# Editing a nanobody against elongation factor P

The target is bacterial translation elongation factor P.

Target sequence: MPVRLARTTVSTSQSGIPNGPEVSMVSASQLRTGMAIKYQGQDYRVVAAEYHPGQGKMGGTTHARLQNLSTGTFWEHSFRSDLKLEDMAVEKQTLEFLYANDDQCCFMNPETYEQTEIANVIVGPQAVFLEPGMRLPVEFVEGRPVSVSFPDMLEVKIADTAPPTHQQQDSTFKPAKLENGIEVMVPQFVKTRDVIRLDLQTMKYMDRVKTDAKAKNA

Starting nanobody, numbered sequentially along the chain: ELQLVESGGGLVQAGGSLTVSCAASGFTFRLFDMGWSRQAPGKERELVAAINHVGGTDYADTVKGRFTISRDNAKNTLYLQMNSLKPEDTAMYYCAALFAKGITLFVEDYDYWGQGTQVTVSG

This is the structural model for those sequences.
């Protein structure tokens, strides 16, 4: 049985099995968060996609929110849902943070020791919470880092804030400084040296950590 | 307390230029994405310019090429330079701020807003 010619009968592979990333196509209706696509000579990450069915004989549309991988600019576009788009493989690696400078953060692959510089726009403003040795998922498209994922929540210590007021009914928020110098808004009952849970996606206070053994004795 | 205070609005002739400013306080300005929106009478608020924490910008098609957003992180100040002004640019202009979203022109993404400064373009 000629194996090479039987692979020519891999005409059946033309019917359903792509042979690699360079032939990978999706219809616009298949777009999902986290995909990477090429469109009109530009590379995009899919942030959101919503399929809108057609009416009668009209085909559907897919409204997509995209982020340009070169500029970081968000763009929204409505595709015909049957439009074929080249998608790109998205590869994840866990990288270890080493140090940052004004323009970039330097990470290391803990298995190969290869260093990767990631532009601050890709890392995002959560970079102020990076500490040497911290490991984060990084997504790559065609060998380029395109996303760094921070945890949704981080426990952080209050370095300085105003004392609690005597008005226990006061539900307003006050500024507080974290140990890294960042200012956040916290409830009036929060004290200097308290540990809080901070939402890293919004920089908003979530709650106060109360697992201190001294808190049990009060 | 987080504050965004706009200034520099006024009356300008069509074809003229104007710069509006936004002074920010009560937060770490350099970490926030910033934007300018406008609201004309009887219309919904729309984002016209955005600038992220590293200086990347985006613009609504209606102002692209005429408006320039910029920021001065040392002064905690956001700017909008408006050139070739048209009567349809007449609106209340609002400063807006957002943490960690990248460059967005969607009004609903912004968490913090100023009180606005009026720009009136007479033709």
């Amino acid at each position: 049985m000629p194996v090479r010619l039987a692979r020519t009968t891999v005409s059946t592979s033309q019917s359903g099995i792509p042979n690699g990333p360079e032939v990978s196509m999706v219809s616009a209706s298949q777009l999902r968060t986290g995909m990477a696509i090429k469109y009109q000579g530009q590379d995009y990450r899919v942030v959101a996609a919503e399929y809108h069915p057609g009416q009668g004989k009209m085909g559907g549309t897919t409204h997509a929110r995209l982020q340009n991988l070169s500029t970081g600019t968000f763009w929204e576009h409505s595709f015909r849902s049957d439009l074929k788009l080249e998608d790109m493989a998205v590869e994840k690696q866990t990288l270890e943070f080493l140090y940052a400078n004004d323009d970039q953060c330097c990470f290391m692959n803990p298995e190969t020791y290869e260093q990767t510089e990631i532009a601050n726009v890709i890392v995002g403003p959560q970079a102020v919470f990076l500490e040497p040795g911290m490991r984060l998922p990084v997504e790559f498209v065609e060998g380029r880092p395109v996303s760094v994922s921070f945890p949704d929540m981080l426990e952080v210590k209050i370095a300085d804030t105003a004392p609690p007021t005597h008005q226990q009914q006061d539900s307003t928020f006050k500024p507080a400084k974290l140990e890294n110098g960042i200012e956040v808004m916290v409830p009036q009952f929060v004290k200097t040296r308290d540990v809080i849970r901070l939402d890293l996606q919004t920089m908003k206070y979530m709650d106060r950590v109360k697992t201190d053994a001294k808190a049990k004795n009060a | 307390e987080l504050q965004l205070v706009e200034s520099g609005g006024g009356l300008v002739q069509a074809g003229g230029s104007l710069t509006v400013s936004c002074a920010a306080s009560g937060f770490t300005f350099r970490l926030f994405d910033m934007g300018w929106s406008r609201q004309a009478p009887g219309k919904e608020r729309e984002l016209v310019a955005a600038i992220n924490h590293v200086g990347g910008t985006d613009y609504a098609d209606t102002v692209k090429g005429r408006f320039t957003i910029s920021r001065d992180n040392a002064k905690n100040t956001l700017y909008l330079q408006m050139n070739s002004l048209k009567p349809e640019d007449t609106a209340m202009y609002y400063c807006a701020a957002l943490f960690a979203k990248g460059i967005t022109l969607f009004v609903e993404d912004y968490d913090y807003w100023g009180q606005g400064t009026q720009v009136t373009v007479s033709g």

All structures and outcomes here are computed predictions, not measurements.

## H53Y/F106Y/D111S

With H53Y/F106Y/D111S installed, the nanobody is predicted to be a far better binder than the starting design. In CDR2, Tyr53 keeps histidine's packing against target Gly124 and Pro125 and adds a hydrogen bond to the Asn120 backbone. In CDR3, Phe106 rests against target Arg65 and Glu76, whereas Tyr106 lies against Trp75 and Glu76 and bonds to the Glu76 backbone. Position 111 has no lasting contact either way.

Elsewhere, binder Lys101 engages target Val123, while binder Thr104 loses its bond to target Arg65. The tyrosine hydroxyls plausibly help, though this mutant cannot separate the edits. All three carry forward as the running best.

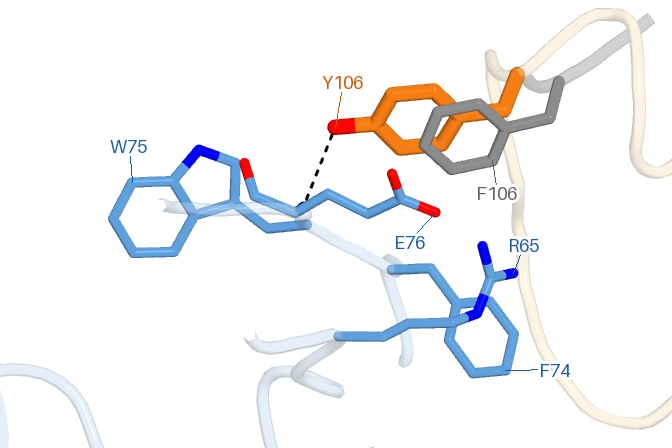
F106Y, with the old side chain gray, the new one orange, and target Arg65, Phe74, Trp75 and Glu76 blue. The close-ups each come from a single predicted structure, whose polar contacts are dashed; only those that persist from model to model count as bonds in the text.

## I103T

After I103T, the modelled interface is much less stable, so the edit is dropped. The backbone of CDR3 Ile103 hydrogen-bonds to those of Gly72 and Phe74 in a target strand. Thr103 keeps only the Phe74 pairing. Binder Lys101 also stops packing against target Val123, although binder Thr104 regains its bond to target Arg65. The smaller, more polar side chain may seat the loop differently in this background.

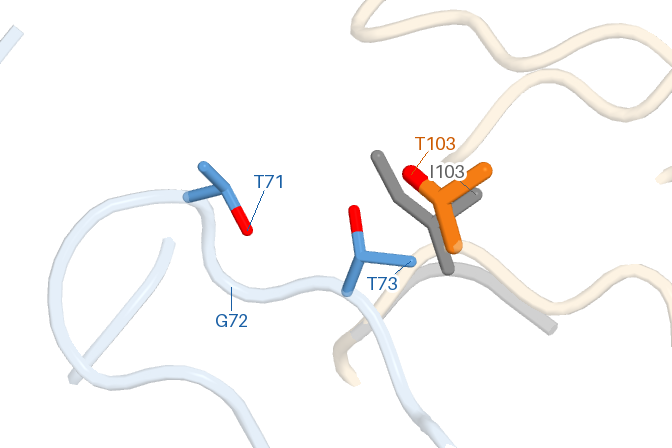
I103T beside target Thr71, Gly72 and Thr73.

## Y106F

For Y106F, predicted affinity is diminished versus the running best. Phe106 still meets target Trp75 and Glu76, and adds Arg65 and Phe74, but the bond to the Glu76 backbone disappears. Binder Lys101 also lets go of target Val123. Because this reversal removes only a hydroxyl, it suggests that the polar anchor is worth more than broader ring packing. Tyr106 stays.

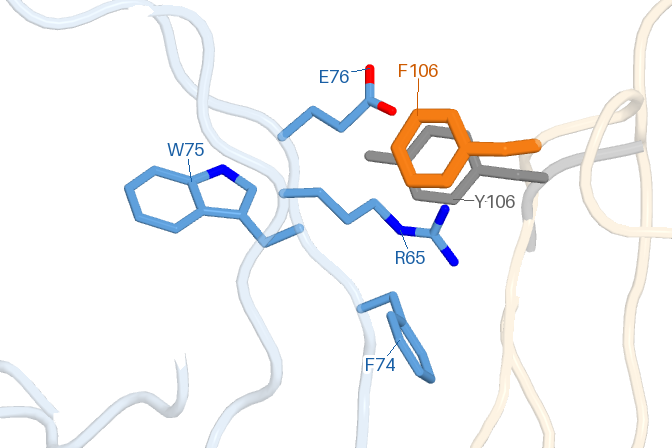
Y106F among target Arg65, Phe74, Trp75 and Glu76.

## L31A

Mutant L31A behaves in the model as a severely compromised binder. CDR1 Leu31 covers a hydrophobic patch formed by target Pro125, Val128 and Ile182, while alanine only grazes Pro125. Binder Lys101 also loses hydrogen bonds to target Gln67 and Val123. A methyl group is probably too short to cover this patch, and leucine is kept.

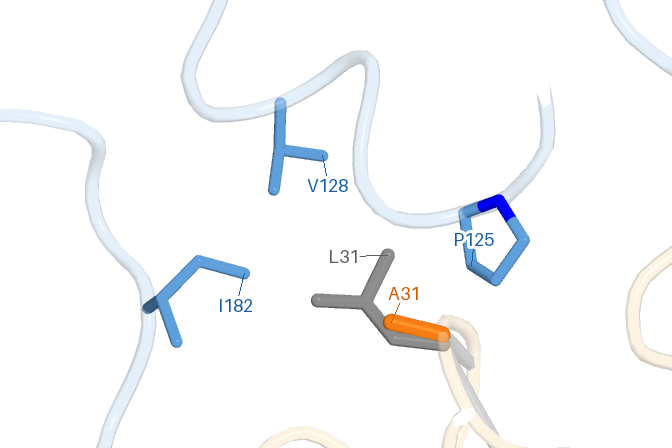
L31A facing target Pro125, Val128 and Ile182.

## T104V

Versus the running best, T104V is expected to bind far worse and is discarded. CDR3 Thr104 sits against target Phe74, but the mutant cannot be placed reliably, so its contacts are unknown. Valine has nearly the same shape, with a methyl replacing the hydroxyl. That points to a role for the hydroxyl, which the Phe74 contact alone does not explain.

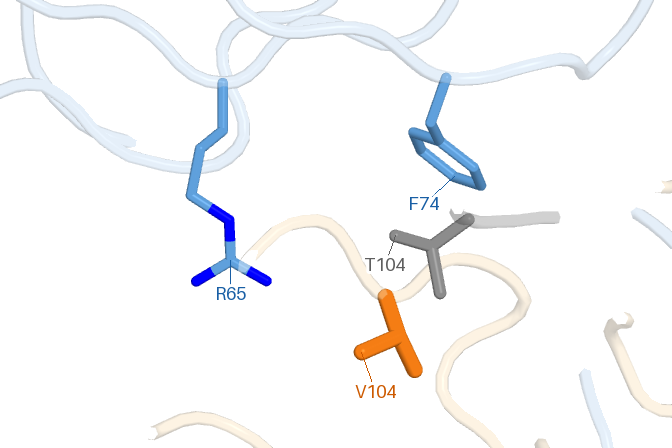
T104V with target Arg65 and Phe74.

## I103T/Y106F/E108K

Per the model, I103T/Y106F/E108K probably impairs recognition of the target. CDR3 Glu108 sits near the like-charged target Glu76. Lysine turns that into a salt bridge, though it brings its own charge close to target Arg65. Meanwhile, Thr103 loses the pairing with target Gly72, and Phe106 gives up both target Trp75 and the Glu76 backbone bond. Those two edits each hurt alone, and the salt bridge apparently cannot make up for them. The running best is unchanged.

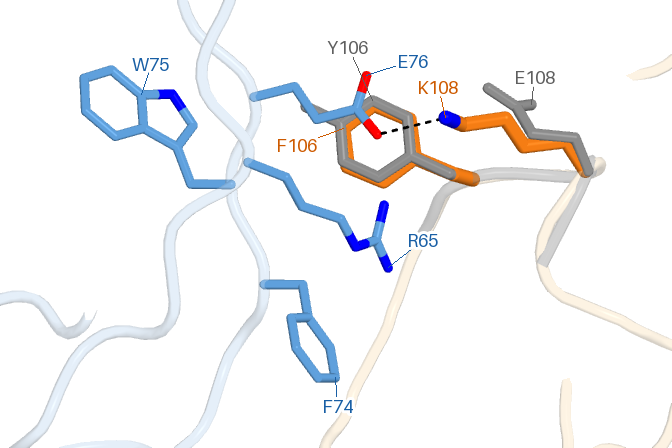
Y106F and E108K near target Arg65, Phe74, Trp75 and Glu76.

## T28Y

With T28Y in place, the nanobody is predicted to be an inferior binder. CDR1 Thr28 leans on target Ile182 and hydrogen-bonds to the Glu183 backbone. Tyrosine keeps the packing but loses the bond, presumably because its hydroxyl sits much farther from the main chain. Thr28 remains.

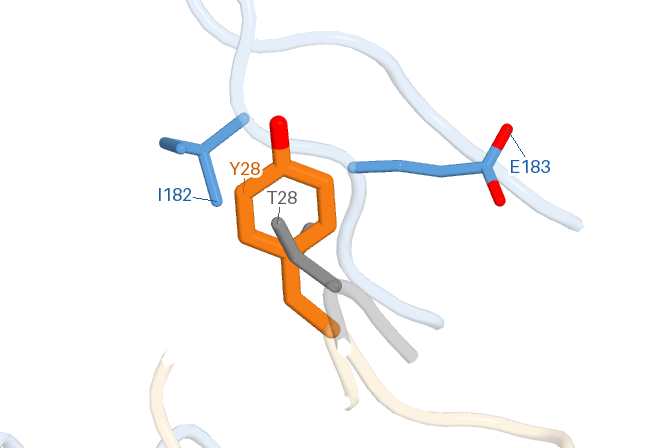
T28Y next to target Ile182 and Glu183.

## R30G/N52D/Y106F

The computed interface after R30G/N52D/Y106F is far less stable, and the nanobody shifts on the target. Gly30 in CDR1 loses arginine's light contacts with target Val128 and Ile182. Position 52 in CDR2 brushes target Phe74 instead of Val121, and Phe106 leaves target Trp75 and Glu76 for His63. Binder Tyr53 and Lys101 lose hydrogen bonds too. Y106F is costly alone, but the shares of the other edits cannot be separated. None is kept.

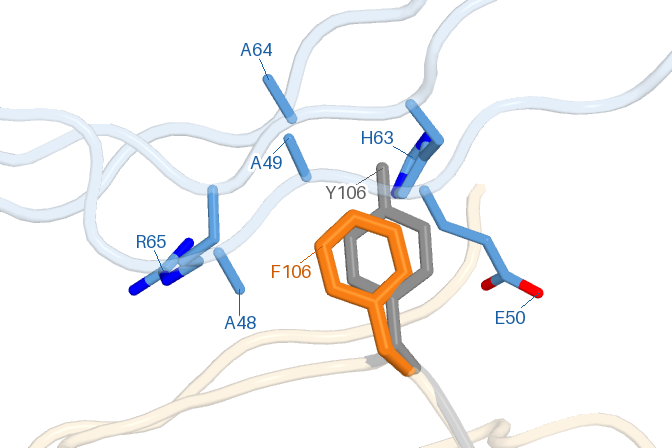
Y106F, with the old binder laid onto the new pose, near target Ala48, Ala49, Glu50, His63, Ala64 and Arg65.

## F27K/I103N/Y106F

For F27K/I103N/Y106F, predicted affinity falls far below that of the running best. Before the edits, CDR1 Phe27 skims target Glu183, Ile103 pairs with target Gly72 and Phe74, and Tyr106 bonds to target Glu76. The mutant has no dependable placement, so contacts cannot show which edit costs most. It is set aside.

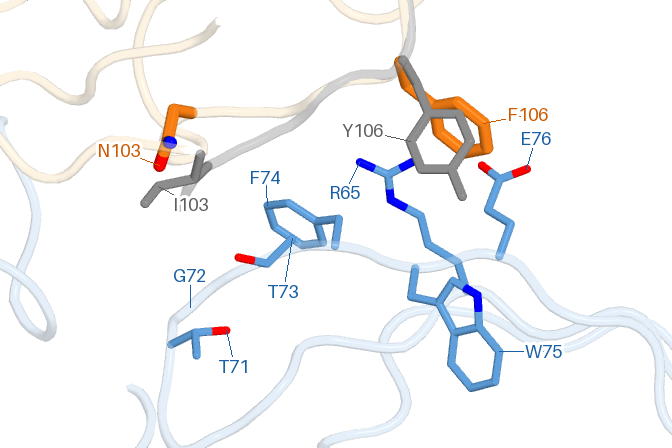
Y106F and I103N, laid onto the earlier design's pose, with target Arg65 and Thr71 through Glu76.

## I103P

Mutant I103P behaves as a weaker binder in the prediction and is not kept. Backbone pairing with target Gly72 and Phe74 gives way to glancing contact with Gly72, Thr73 and Phe74. Binder Lys101 also loses its hold on target Gln67 and Val123. Proline lacks an amide hydrogen and restricts backbone geometry, which likely makes it a poor partner for a strand.

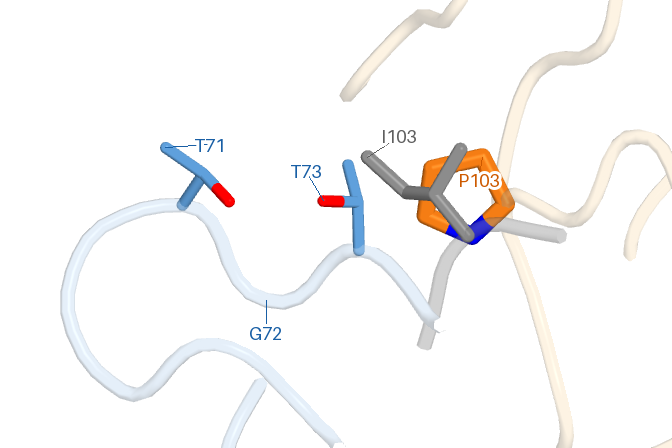
I103P alongside target Thr71, Gly72 and Thr73.

## G26I/F27M/D109Y

Versus the running best, G26I/F27M/D109Y is predicted to bind much worse. In CDR1, position 26 still only grazes target Glu183 and Met185, and position 27 still grazes Glu183. In CDR3, the salt bridge from Asp109 to target Arg65 becomes a faint tyrosine contact. Binder Lys101 releases target Gln67 and Val123 as well. Losing the charge pair is a plausible cause, though it is not isolated. All three edits are dropped.

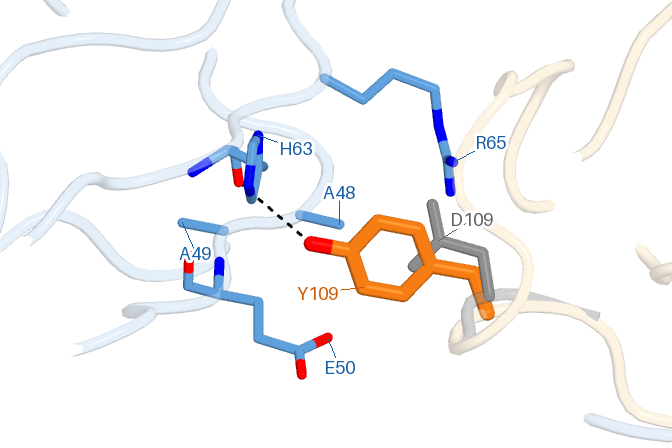
D109Y, with the old binder laid onto the new pose, near target Ala48, Ala49, Glu50, His63 and Arg65.

## I103T/E108K/S111D

Per the model, I103T/E108K/S111D probably enhances recognition of the target, and it becomes the running best. Lys108 again replaces repulsion from target Glu76 with a salt bridge, while sitting near Arg65. Thr103 pairs with target Phe74 but not Gly72, and Asp111, like serine, has no lasting contact. Binder Val54 gains packing against target Asn120, while binder Lys101 loses target Val123.

Unlike I103T/Y106F/E108K, this mutant keeps Tyr106 and restores Asp111, so the surrounding sequence matters. The salt bridge may contribute, but no single edit can be credited.

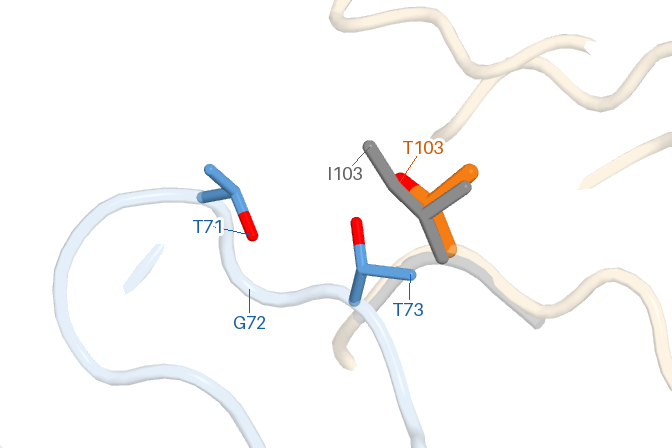
I103T with target Thr71, Gly72 and Thr73.

## D33L

With D33L installed, the nanobody is expected to be a superior binder, and the edit joins the running best. Neither aspartate nor leucine at this CDR1 position holds a contact with the target. However, binder Asp58 gains a hydrogen bond to target Thr73, and binder Lys101 recovers its packing and backbone bond with target Val123. The effect appears indirect, perhaps through how the loops settle.

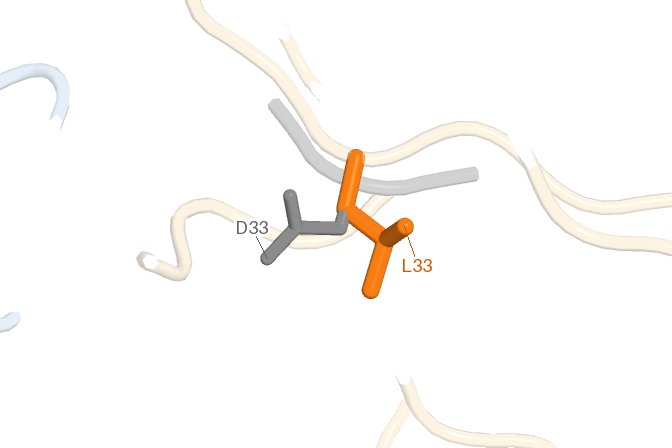
D33L, with no target residue close enough to draw.

## T28H/L31R/K101I

The predicted interface after T28H/L31R/K101I is much less stable, so the running best stands. His28 keeps target Ile182 but loses the Glu183 backbone bond. Arg31 only skims the hydrophobic patch that leucine covers. In CDR3, Ile101 still rests on target Gly124 and Pro125 but lacks lysine's bonds to the Val123 and Val148 backbones. Binder Val54 and Phe99 also lose some packing. Any of the three edits could contribute.

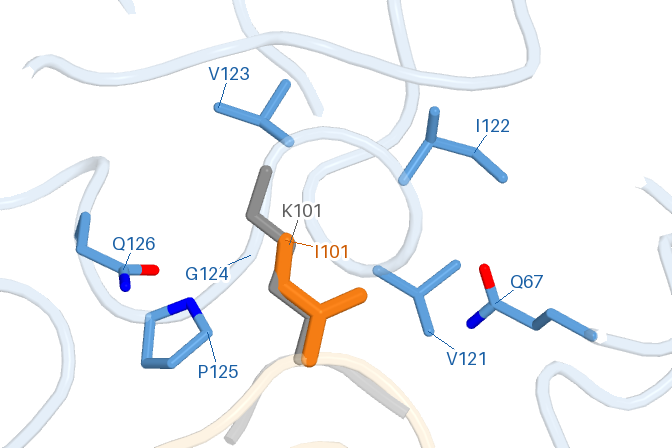
K101I with target Gln67 and Val121 through Gln126.

## The resulting design

The overall best carries D33L/H53Y/I103T/F106Y/E108K and is predicted to bind far better than the start. In its confidently modelled interface, Thr103 pairs with both target Gly72 and Phe74, and the restored Asp111 forms a salt bridge with target Lys204.

Final sequence: ELQLVESGGGLVQAGGSLTVSCAASGFTFRLFLMGWSRQAPGKERELVAAINYVGGTDYADTVKGRFTISRDNAKNTLYLQMNSLKPEDTAMYYCAALFAKGTTLYVKDYDYWGQGTQVTVSG

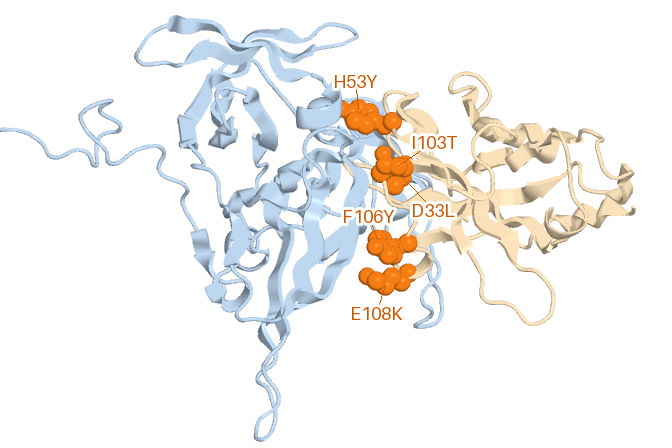
The final complex, with the target pale blue, the binder pale orange and side chains that differ from the start as orange spheres.

## What this target wants

Around target Pro125 and Ile182, the predictions favor hydrophobic cover from binder Leu31, alongside Phe99, and side chains that reach the target backbone: Thr28, Tyr53 and Lys101. Leucine is preferred to aspartate at binder position 33, even without direct contact.

Along the target strand from Gly72 to Glu76, they favor a backbone able to pair at binder position 103, threonine at 104 and tyrosine at 106. The best design also matches charges, with binder Lys108 facing target Glu76 and binder Asp109 facing target Arg65.

They disfavor shrinking Leu31, a bulky ring at 28, proline at 103 and removing the hydroxyl at 104 or 106. Thr103 fares well only in combination, so judge each edit in the sequence that will carry it.